The target is riboflavin synthase.

Target sequence: MFSGIVEGTGKALYSSGRLYVELPFEVKPGDSVAVNGACLTVVEFDGRRAVFDVGEETLRRTNLREAKVVNLERALKLGERLDGHIVTGHVDGTVRFLTVRRSGNTTWMAFEMPPERWGIAEKGSIALNGVSLTVAKVESNRFWIQVIPYTLENTNLGLLRPGERVNYEIDVLARYVKRIMEART

Starting minibinder sequence: DDDDEDAALALEFYAYYRNRELSEEERSELLSFLAAEDENGNPEAFIKFLRAFARKFGFKASSQ

The predicted pose of the binder on its target:
């Protein structure tokens, strides 16, 4: 599990079923790392670059094939504080970044509405490229987040261009609620 | 009717969760539950958790 509080970014390259990522921290083979919010297991690490195996399903659900700069977070350890929300590292799919609007010190970013519309609610949480964010506004075909300067500076969200695919994960709590509702109706 | 009560509890919890920041203790309880669950999530286990959570912390999303 992860918190959605990114520890840093790194350059990434996908080639032949493997993802090569420069890490800003130490890892060992077998460790779990969220790469743009996708939970991957370290195969090798040489002190600077980690190698991950990436399955076909993960490639299909995520932007990892084309990603150049990725957000990175190590798995939560026992007893660590949770500063974001629970991020499982099981990416649900991608949505396109649509537009940005700046108002004073606040940046608003709009994203395509995912199929799981029930998981997108004002004041609810969502992970975008592994970043824990609060949904600020919901429209029929898009949703908005408010992003502070720290997040723009320390994640790849500040690098997005309109039309880029962004990994999303629906809040696991919203998913539990949805499953309860479905089982009862 | 139990199904209606369970649905109401789940919706009330989600409204509570969305409308306020959870305390560190509330977050810890939630994290402990989620860490113990498998990848598919068991809705019956979550309902049992929510009943205990509501008894310990009390949640009413519409309360001032």
């Amino acid at each position: 599990m992860f918190s959605g509080i990114v520890e840093g970014t790194g350059k990434a390259l996908y080639s032949s079923g493997r993802l090569y990522v420069e890490l800003p921290f130490e890892v060992k083979p077998g460790d779990s790392v969220a790469v743009n919010g996708a939970c991957l297991t370290v195969v090798e690490f040489d002190g600077r670059r980690a190698v991950f195996d990436v399955g076909e399903e993960t490639l299909r659900r995520t932007n990892l094939r084309e990603a150049k700069v990725v957000n990175l977070e190590r798995a939560l350890k026992l007893g660590e504080r949770l500063d974001g929300h629970i991020v499982t590292g099981h990416v649900d799919g991608t949505v396109r970044f649509l537009t940005v609007r700046r108002s004073g010190n606040t940046t608003w970013m709009a994203f395509e509405m995912p199929p799981e519309r029930w998981g997108i609610a004002e004041k609810g949480s969502i992970a975008l490229n592994g970043v824990s964010l609060t949904v600020a506004k919901v429209e029929s075909n898009r949703f908005w987040i408010q992003v502070i300067p720290y997040t723009l500076e320390n994640t790849n969200l500040g690098l997005l261009r309109p039309g880029e695919r962004v990994n999303y994960e629906i809040d696991v709590l919203a998913r539990y609620v949805k499953r309860i509702m479905e089982a009862r109706t | 009717d139990d199904d209606d009560e369970d649905a109401a509890l789940a919706l009330e919890f989600y409204a509570y969760y969305r409308n306020r920041e959870l305390s560190e203790e509330e977050r810890s309880e939630l994290l402990s539950f989620l860490a113990a669950e498998d990848e598919n999530g068991n809705p019956e286990a979550f309902i049992k958790f929510l009943r205990a959570f509501a008894r310990k912390f009390g949640f009413k999303a519409s309360s001032q």

Nothing here is measured in a lab: the structures and the effect of each change are all computed predictions.

## Step 1: Leu30Lys + Phe33Val + Leu34Ile

What happens when three hydrophobic residues of binder helix 2 change together? In the starting design, our first reference, Leu30 rests on target Leu173, Phe33 on target Tyr176, and Leu34 on both of these plus Ile86 and Val172.

Predicted binding is sharply reduced, and the changes are dropped. The binder can no longer be placed reliably on the target. A charge and two β-branched side chains probably suit this nonpolar patch poorly, though their effects cannot be separated.

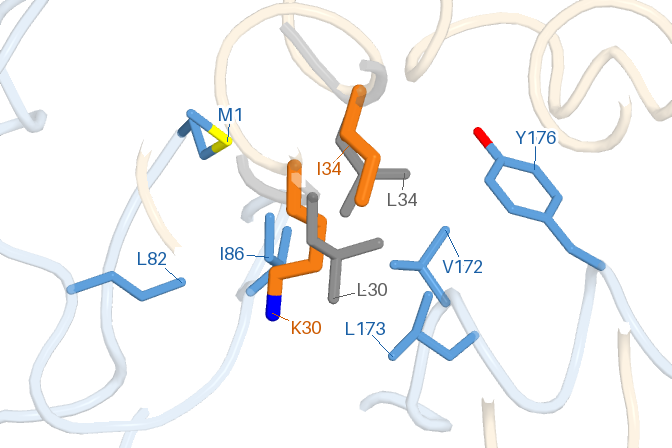
Binder Leu34Ile and Leu30Lys near target Ile86, Val172, Leu173 and Tyr176, with old side chains gray, new ones orange and target residues blue. Each close-up shows one of several predicted models, with close polar atoms joined by dashes; the text follows the consensus of the predictions, so the two can differ.

## Step 2: Phe13Leu + Phe33Trp + Ala35Gly

Can one aromatic residue shrink and another grow while an alanine becomes glycine? Binder Phe13, in helix 1, lies against target Leu173. In helix 2, Phe33 meets target Tyr176 and Ala35 grazes target Met1.

The calculation strongly disfavors the set, so the reference stands. No dependable binding arrangement emerges. Altered aromatic packing or a helix loosened by glycine could be responsible.

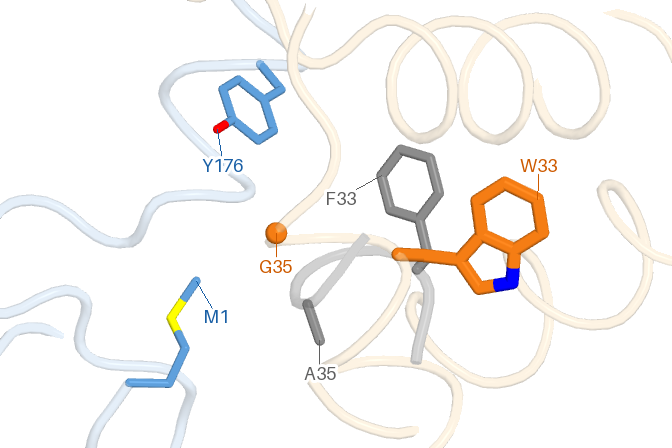
Binder Phe33Trp and Ala35Gly with target Met1 and Tyr176.

## Step 3: Glu37Phe

What does an aromatic ring do in place of binder Glu37, a helix 2 residue that only brushes target Tyr176?

The modelled interaction gets weaker, and Glu37 stays. Phenylalanine engages the tyrosine no better. Binder Leu31 gains target Leu82, but binder Asn19, Phe33 and Pro43 lose their respective contacts with target Lys123, Tyr176 and Ile180. The ring may shift the binder without adding useful packing.

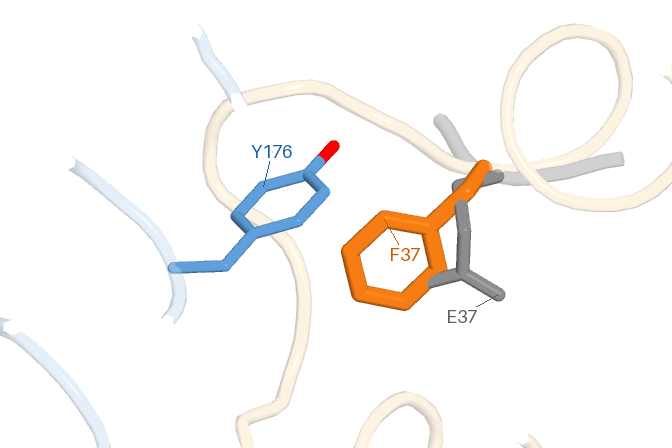
Binder Glu37Phe beside target Tyr176.

## Step 4: Ser28Gln

Binder Ser28, in helix 2, has no lasting contact with the target. Does a longer polar side chain matter here?

Predicted binding is improved, and this design becomes the reference. Gln28 hydrogen-bonds to the backbone of target Glu80, while binder Glu24 now leans on target Arg81 and bonds to the backbone of target Leu82. The longer side chain seems to help this end of the helix settle against the target loop.

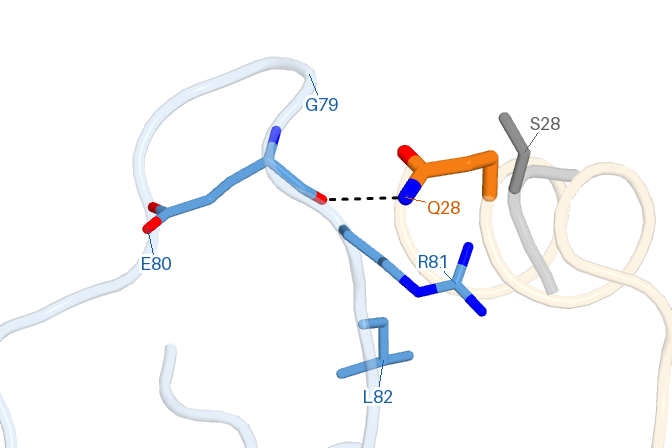
Binder Ser28Gln with target Gly79, Glu80, Arg81 and Leu82.

## Step 5: Glu24Gln

What follows from removing the charge of binder Glu24, which lies against target Arg81 and hydrogen-bonds to the backbone of target Leu82?

The change is predicted to boost binding and is carried forward. Gln24 keeps both contacts and binder Leu34 loses target Met1, so the contacts do not explain the gain. Perhaps a neutral amide sits more comfortably near the target's acidic Glu80 and Asp83.

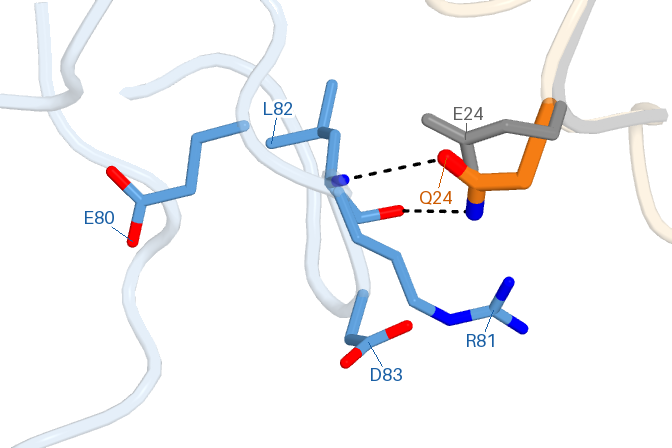
Binder Glu24Gln with target Glu80, Arg81, Leu82 and Asp83.

## Step 6: Phe46Met

Can flexible methionine stand in for binder Phe46, which reaches from helix 3 to target Leu173, Tyr176 and Ile180?

The modelled interaction becomes much weaker, and the reference keeps Phe46. Methionine still meets target Tyr176 and Ile180 but loses Leu173. A broad, rigid ring is probably better at spanning these successive turns of the target helix.

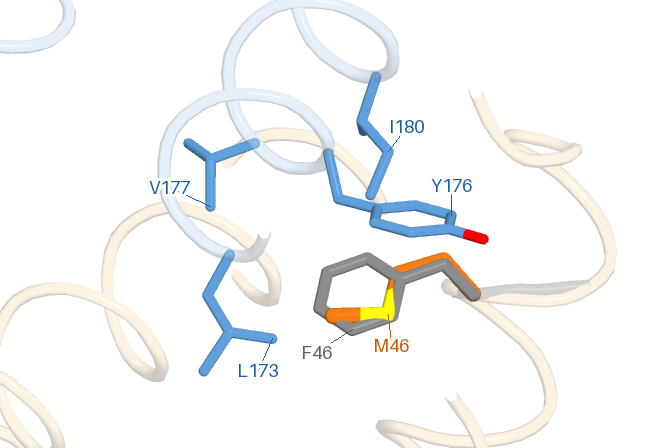
Binder Phe46Met with target Leu173, Tyr176, Val177 and Ile180.

## Step 7: Gln24Glu + Glu39Gly + Asn40Gly

What if the charge returns at binder position 24 and two glycines enter the loop after helix 2? Gln24 contacts target Arg81 and Leu82, Glu39 skims target His90, and the Asn40 backbone hydrogen-bonds to target Arg179.

This combination is disfavored by the calculation and set aside. Glu24 keeps the same partners, Gly39 has no stable one, and Gly40 only brushes target Tyr176 and Arg179. Binder Gly41 gains a backbone hydrogen bond to target Tyr176, while binder Leu31 loses target Ile86. Undoing step 5 likely explains some of the decline, and a floppier loop may add to it.

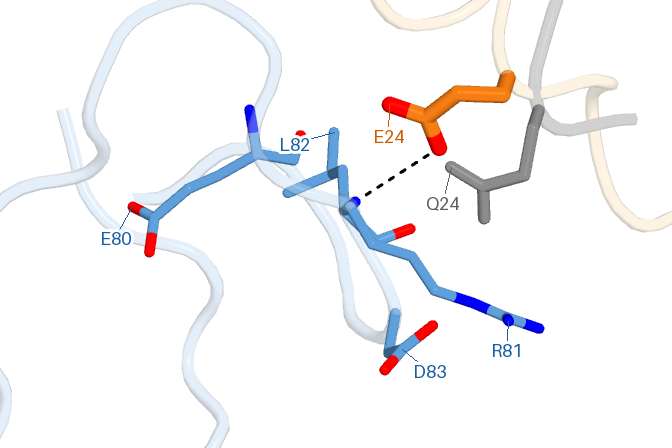
Binder Gln24Glu with target Glu80, Arg81, Leu82 and Asp83.

## Step 8: Phe46Ile

How does a branched aliphatic side chain fare where binder Phe46 spans target Leu173, Tyr176 and Ile180?

Predicted binding is greatly reduced, so the change is discarded. Ile46 touches target Tyr176, Arg179 and Ile180 but misses Leu173. Among other shifts, binder Tyr14 picks up target Leu173, and binder Tyr17 loses its hydrogen bond and packing with target Asp171. Both replacements at position 46 give up the same leucine, suggesting that the ring's shape and reach matter beyond its hydrophobicity.

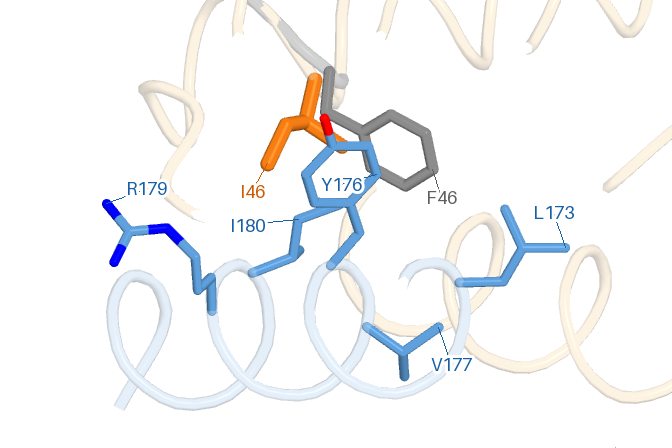
Binder Phe46Ile with target Leu173, Tyr176, Arg179 and Ile180.

## Step 9: Ala7Ile + Arg27Lys + Glu39Ala

What comes of changing three separate parts of the binder? Ala7, in helix 1, touches target Met181 and Arg184. Arg27, in helix 2, rests on target Leu82 and hydrogen-bonds to the target backbone at Leu82, Asp83 and Gly84. Loop residue Glu39 grazes target His90.

The modelled interaction gets stronger, and all three changes enter the reference. Ile7 keeps alanine's partners, Lys27 loses only the Asp83 bond, and Ala39 lightly touches target Met1, Thr88, Val172 and Tyr176. The backbones of binder Asn40 and Gly41 now bond to target Tyr176, with Asn40 releasing target Arg179, and binder Asp3 gains a salt bridge to target Arg184. More nonpolar surface at position 7 or a reseated loop could help, but no single change can be credited.

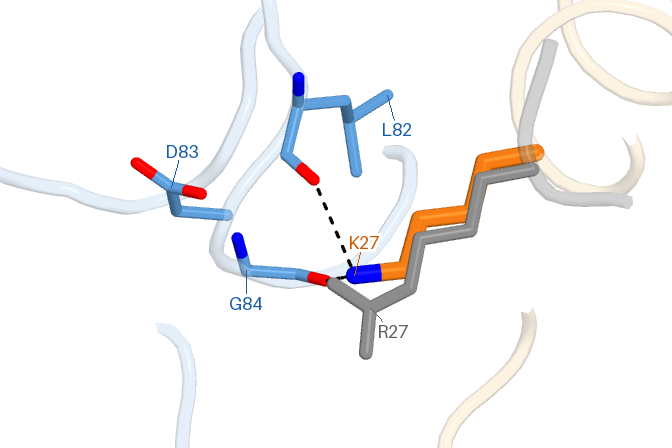
Binder Arg27Lys with target Leu82, Asp83 and Gly84.

## Step 10: Glu37Asn

Does a shorter, neutral side chain make a difference at binder Glu37, on the fringe of target Tyr176?

Predicted binding is essentially unchanged, and the reference stays. Asn37 is just as peripheral. Binder Asn40 and Gly41 lose their backbone bonds to target Tyr176, while binder Leu31 gains target Leu76. Those loop bonds may be worth little, or the shifts may cancel.

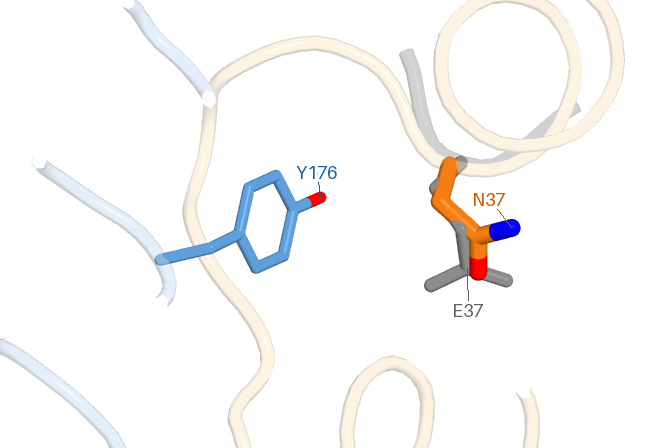
Binder Glu37Asn beside target Tyr176.

## Step 11: Asp6Leu

Binder Asp6, in helix 1, lies against target Arg184 and forms a salt bridge with it. What does a nonpolar residue of similar shape do?

It is predicted to diminish binding severely and is not kept. Leu6 still touches the arginine but cannot pair with its charge. Binder Ile7 loses target Met181 and binder Pro43 loses target Arg179 and Ala183, although binder Ala10 gains target Val177. The salt bridge plausibly holds this end of the interface in register.

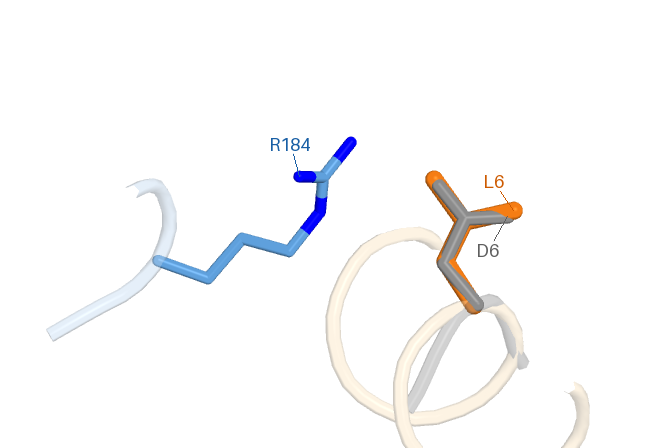
Binder Asp6Leu beside target Arg184.

## Step 12: Gln28Arg

What if arginine replaces binder Gln28, which hydrogen-bonds to the backbone of target Glu80?

The calculation shows no clear preference, so Gln28 remains. Arg28 finds no consistent partner on the target. The Glu80 bond therefore looks dispensable in this reference, and the gain in step 4 may owe more to side-chain length or to both residues favoring a helix more than serine does.

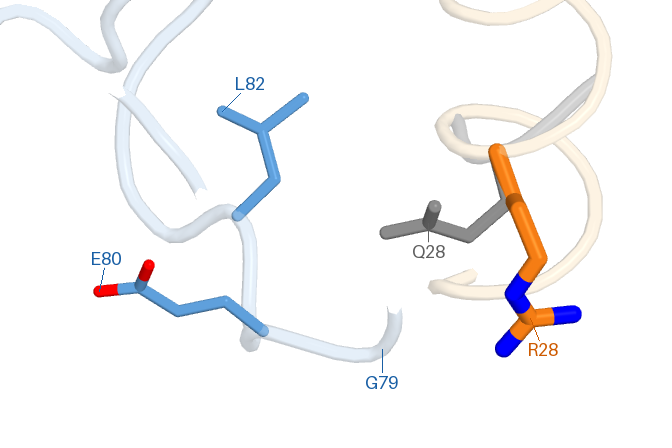
Binder Gln28Arg with target Gly79, Glu80 and Leu82.

## Step 13: Glu37Asn + Glu44Asp + Lys48Val

How does the binder respond when Glu37Asn is joined by two changes in helix 3? Glu37 skims target Tyr176, Glu44 forms a salt bridge with target Arg184, and Lys48 has no regular target contact.

The modelled interaction holds about level, and the set is not adopted. Asp44 preserves the salt bridge, Asn37 remains marginal and Val48 stays off the interface. The binder loop trades its bonds to target Tyr176 for one to target Arg179. Keeping the negative charge probably makes the shorter side chain acceptable at position 44.

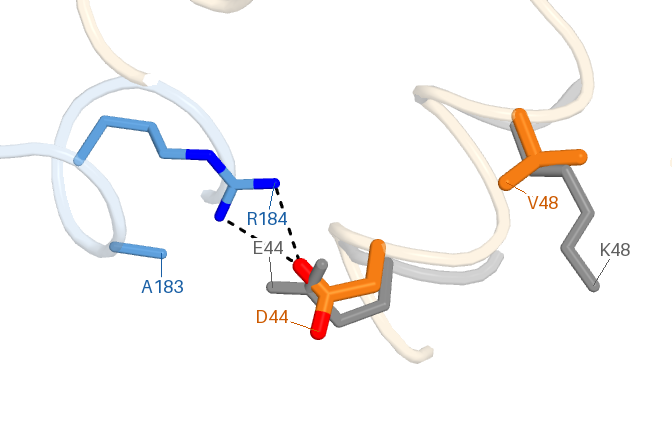
Binder Glu44Asp and Lys48Val with target Ala183 and Arg184.

## Step 14: Ile7Asp + Phe33Val + Gly41Phe

What results from adding an acid, removing one ring and introducing another? Binder Ile7 sits against target Met181 and Arg184, binder Phe33 meets target Tyr176, and the backbone of binder Gly41 hydrogen-bonds to target Tyr176 and Arg179.

The trio is heavily disfavored by the calculation, leaving the reference in place. Asp7 keeps both partners and adds a salt bridge to Arg184. Val33 disengages, and Phe41 exchanges its backbone bonds for side-chain packing. Phe33Val also features in the large loss of step 1, which casts suspicion on it, but it is never tested alone. The loop may also need glycine's flexibility.

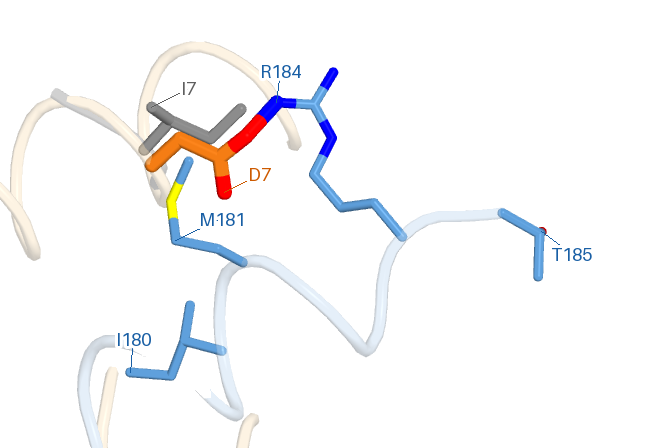
Binder Ile7Asp with target Ile180, Met181, Arg184 and Thr185.

## Step 15: Asn42Asp

Does a negative charge matter at binder Asn42, a loop residue in glancing contact with target Tyr176?

Predicted binding is about the same, and Asn42 is retained. Aspartate touches the tyrosine just as lightly, so the position is probably too peripheral for this charge to count.

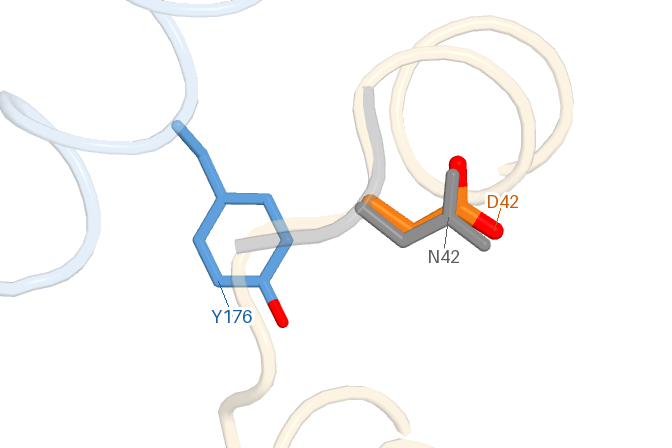
Binder Asn42Asp beside target Tyr176.

## What the predictions favor

The best design is the reference from step 9, carrying Ala7Ile + Glu24Gln + Arg27Lys + Ser28Gln + Glu39Ala. Its predicted binding is greatly improved over the start, and its interface is modelled with confidence.

Final sequence: DDDDEDIALALEFYAYYRNRELSQEEKQELLSFLAAEDANGNPEAFIKFLRAFARKFGFKASSQ

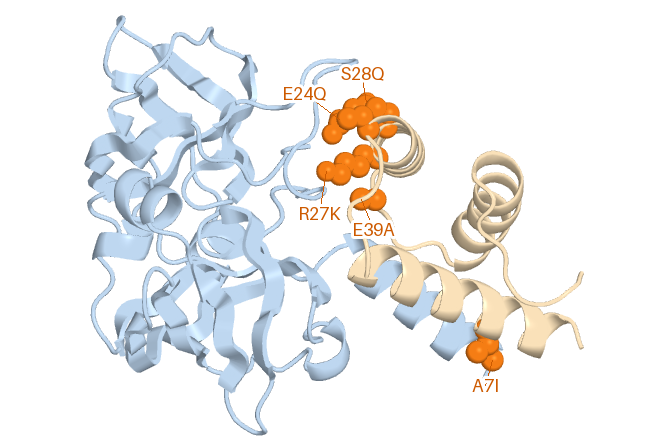
The whole final complex, with the target pale blue, the binder pale orange and side chains that differ from the start as orange spheres.

The predictions favor a hydrophobic face against the target helix bearing Leu173, Tyr176, Val177, Ile180 and Met181. Binder Phe13, Tyr14, Tyr17, Leu30, Phe33, Leu34 and Phe46 supply much of it, with Ile7 at one end. The evidence is clearest for the aromatic ring at position 46, while positions 13, 30, 33 and 34 are tested only in groups.

Around that face, target Arg184 calls for acidic partners: binder Asp6, supported by Asp3 and either acid at position 44. The target loop from Glu80 to Gly84 offers backbone hydrogen bonds, and is suited by neutral glutamine at binder position 24, a long donor such as lysine at 27, and glutamine or arginine at 28.

Modest polar swaps at binder positions 37 and 42 make little computed difference. The predictions argue against replacing Phe46 with a nonaromatic residue, making position 6 nonpolar, putting phenylalanine at 37, or reshaping several residues of the hydrophobic face at once.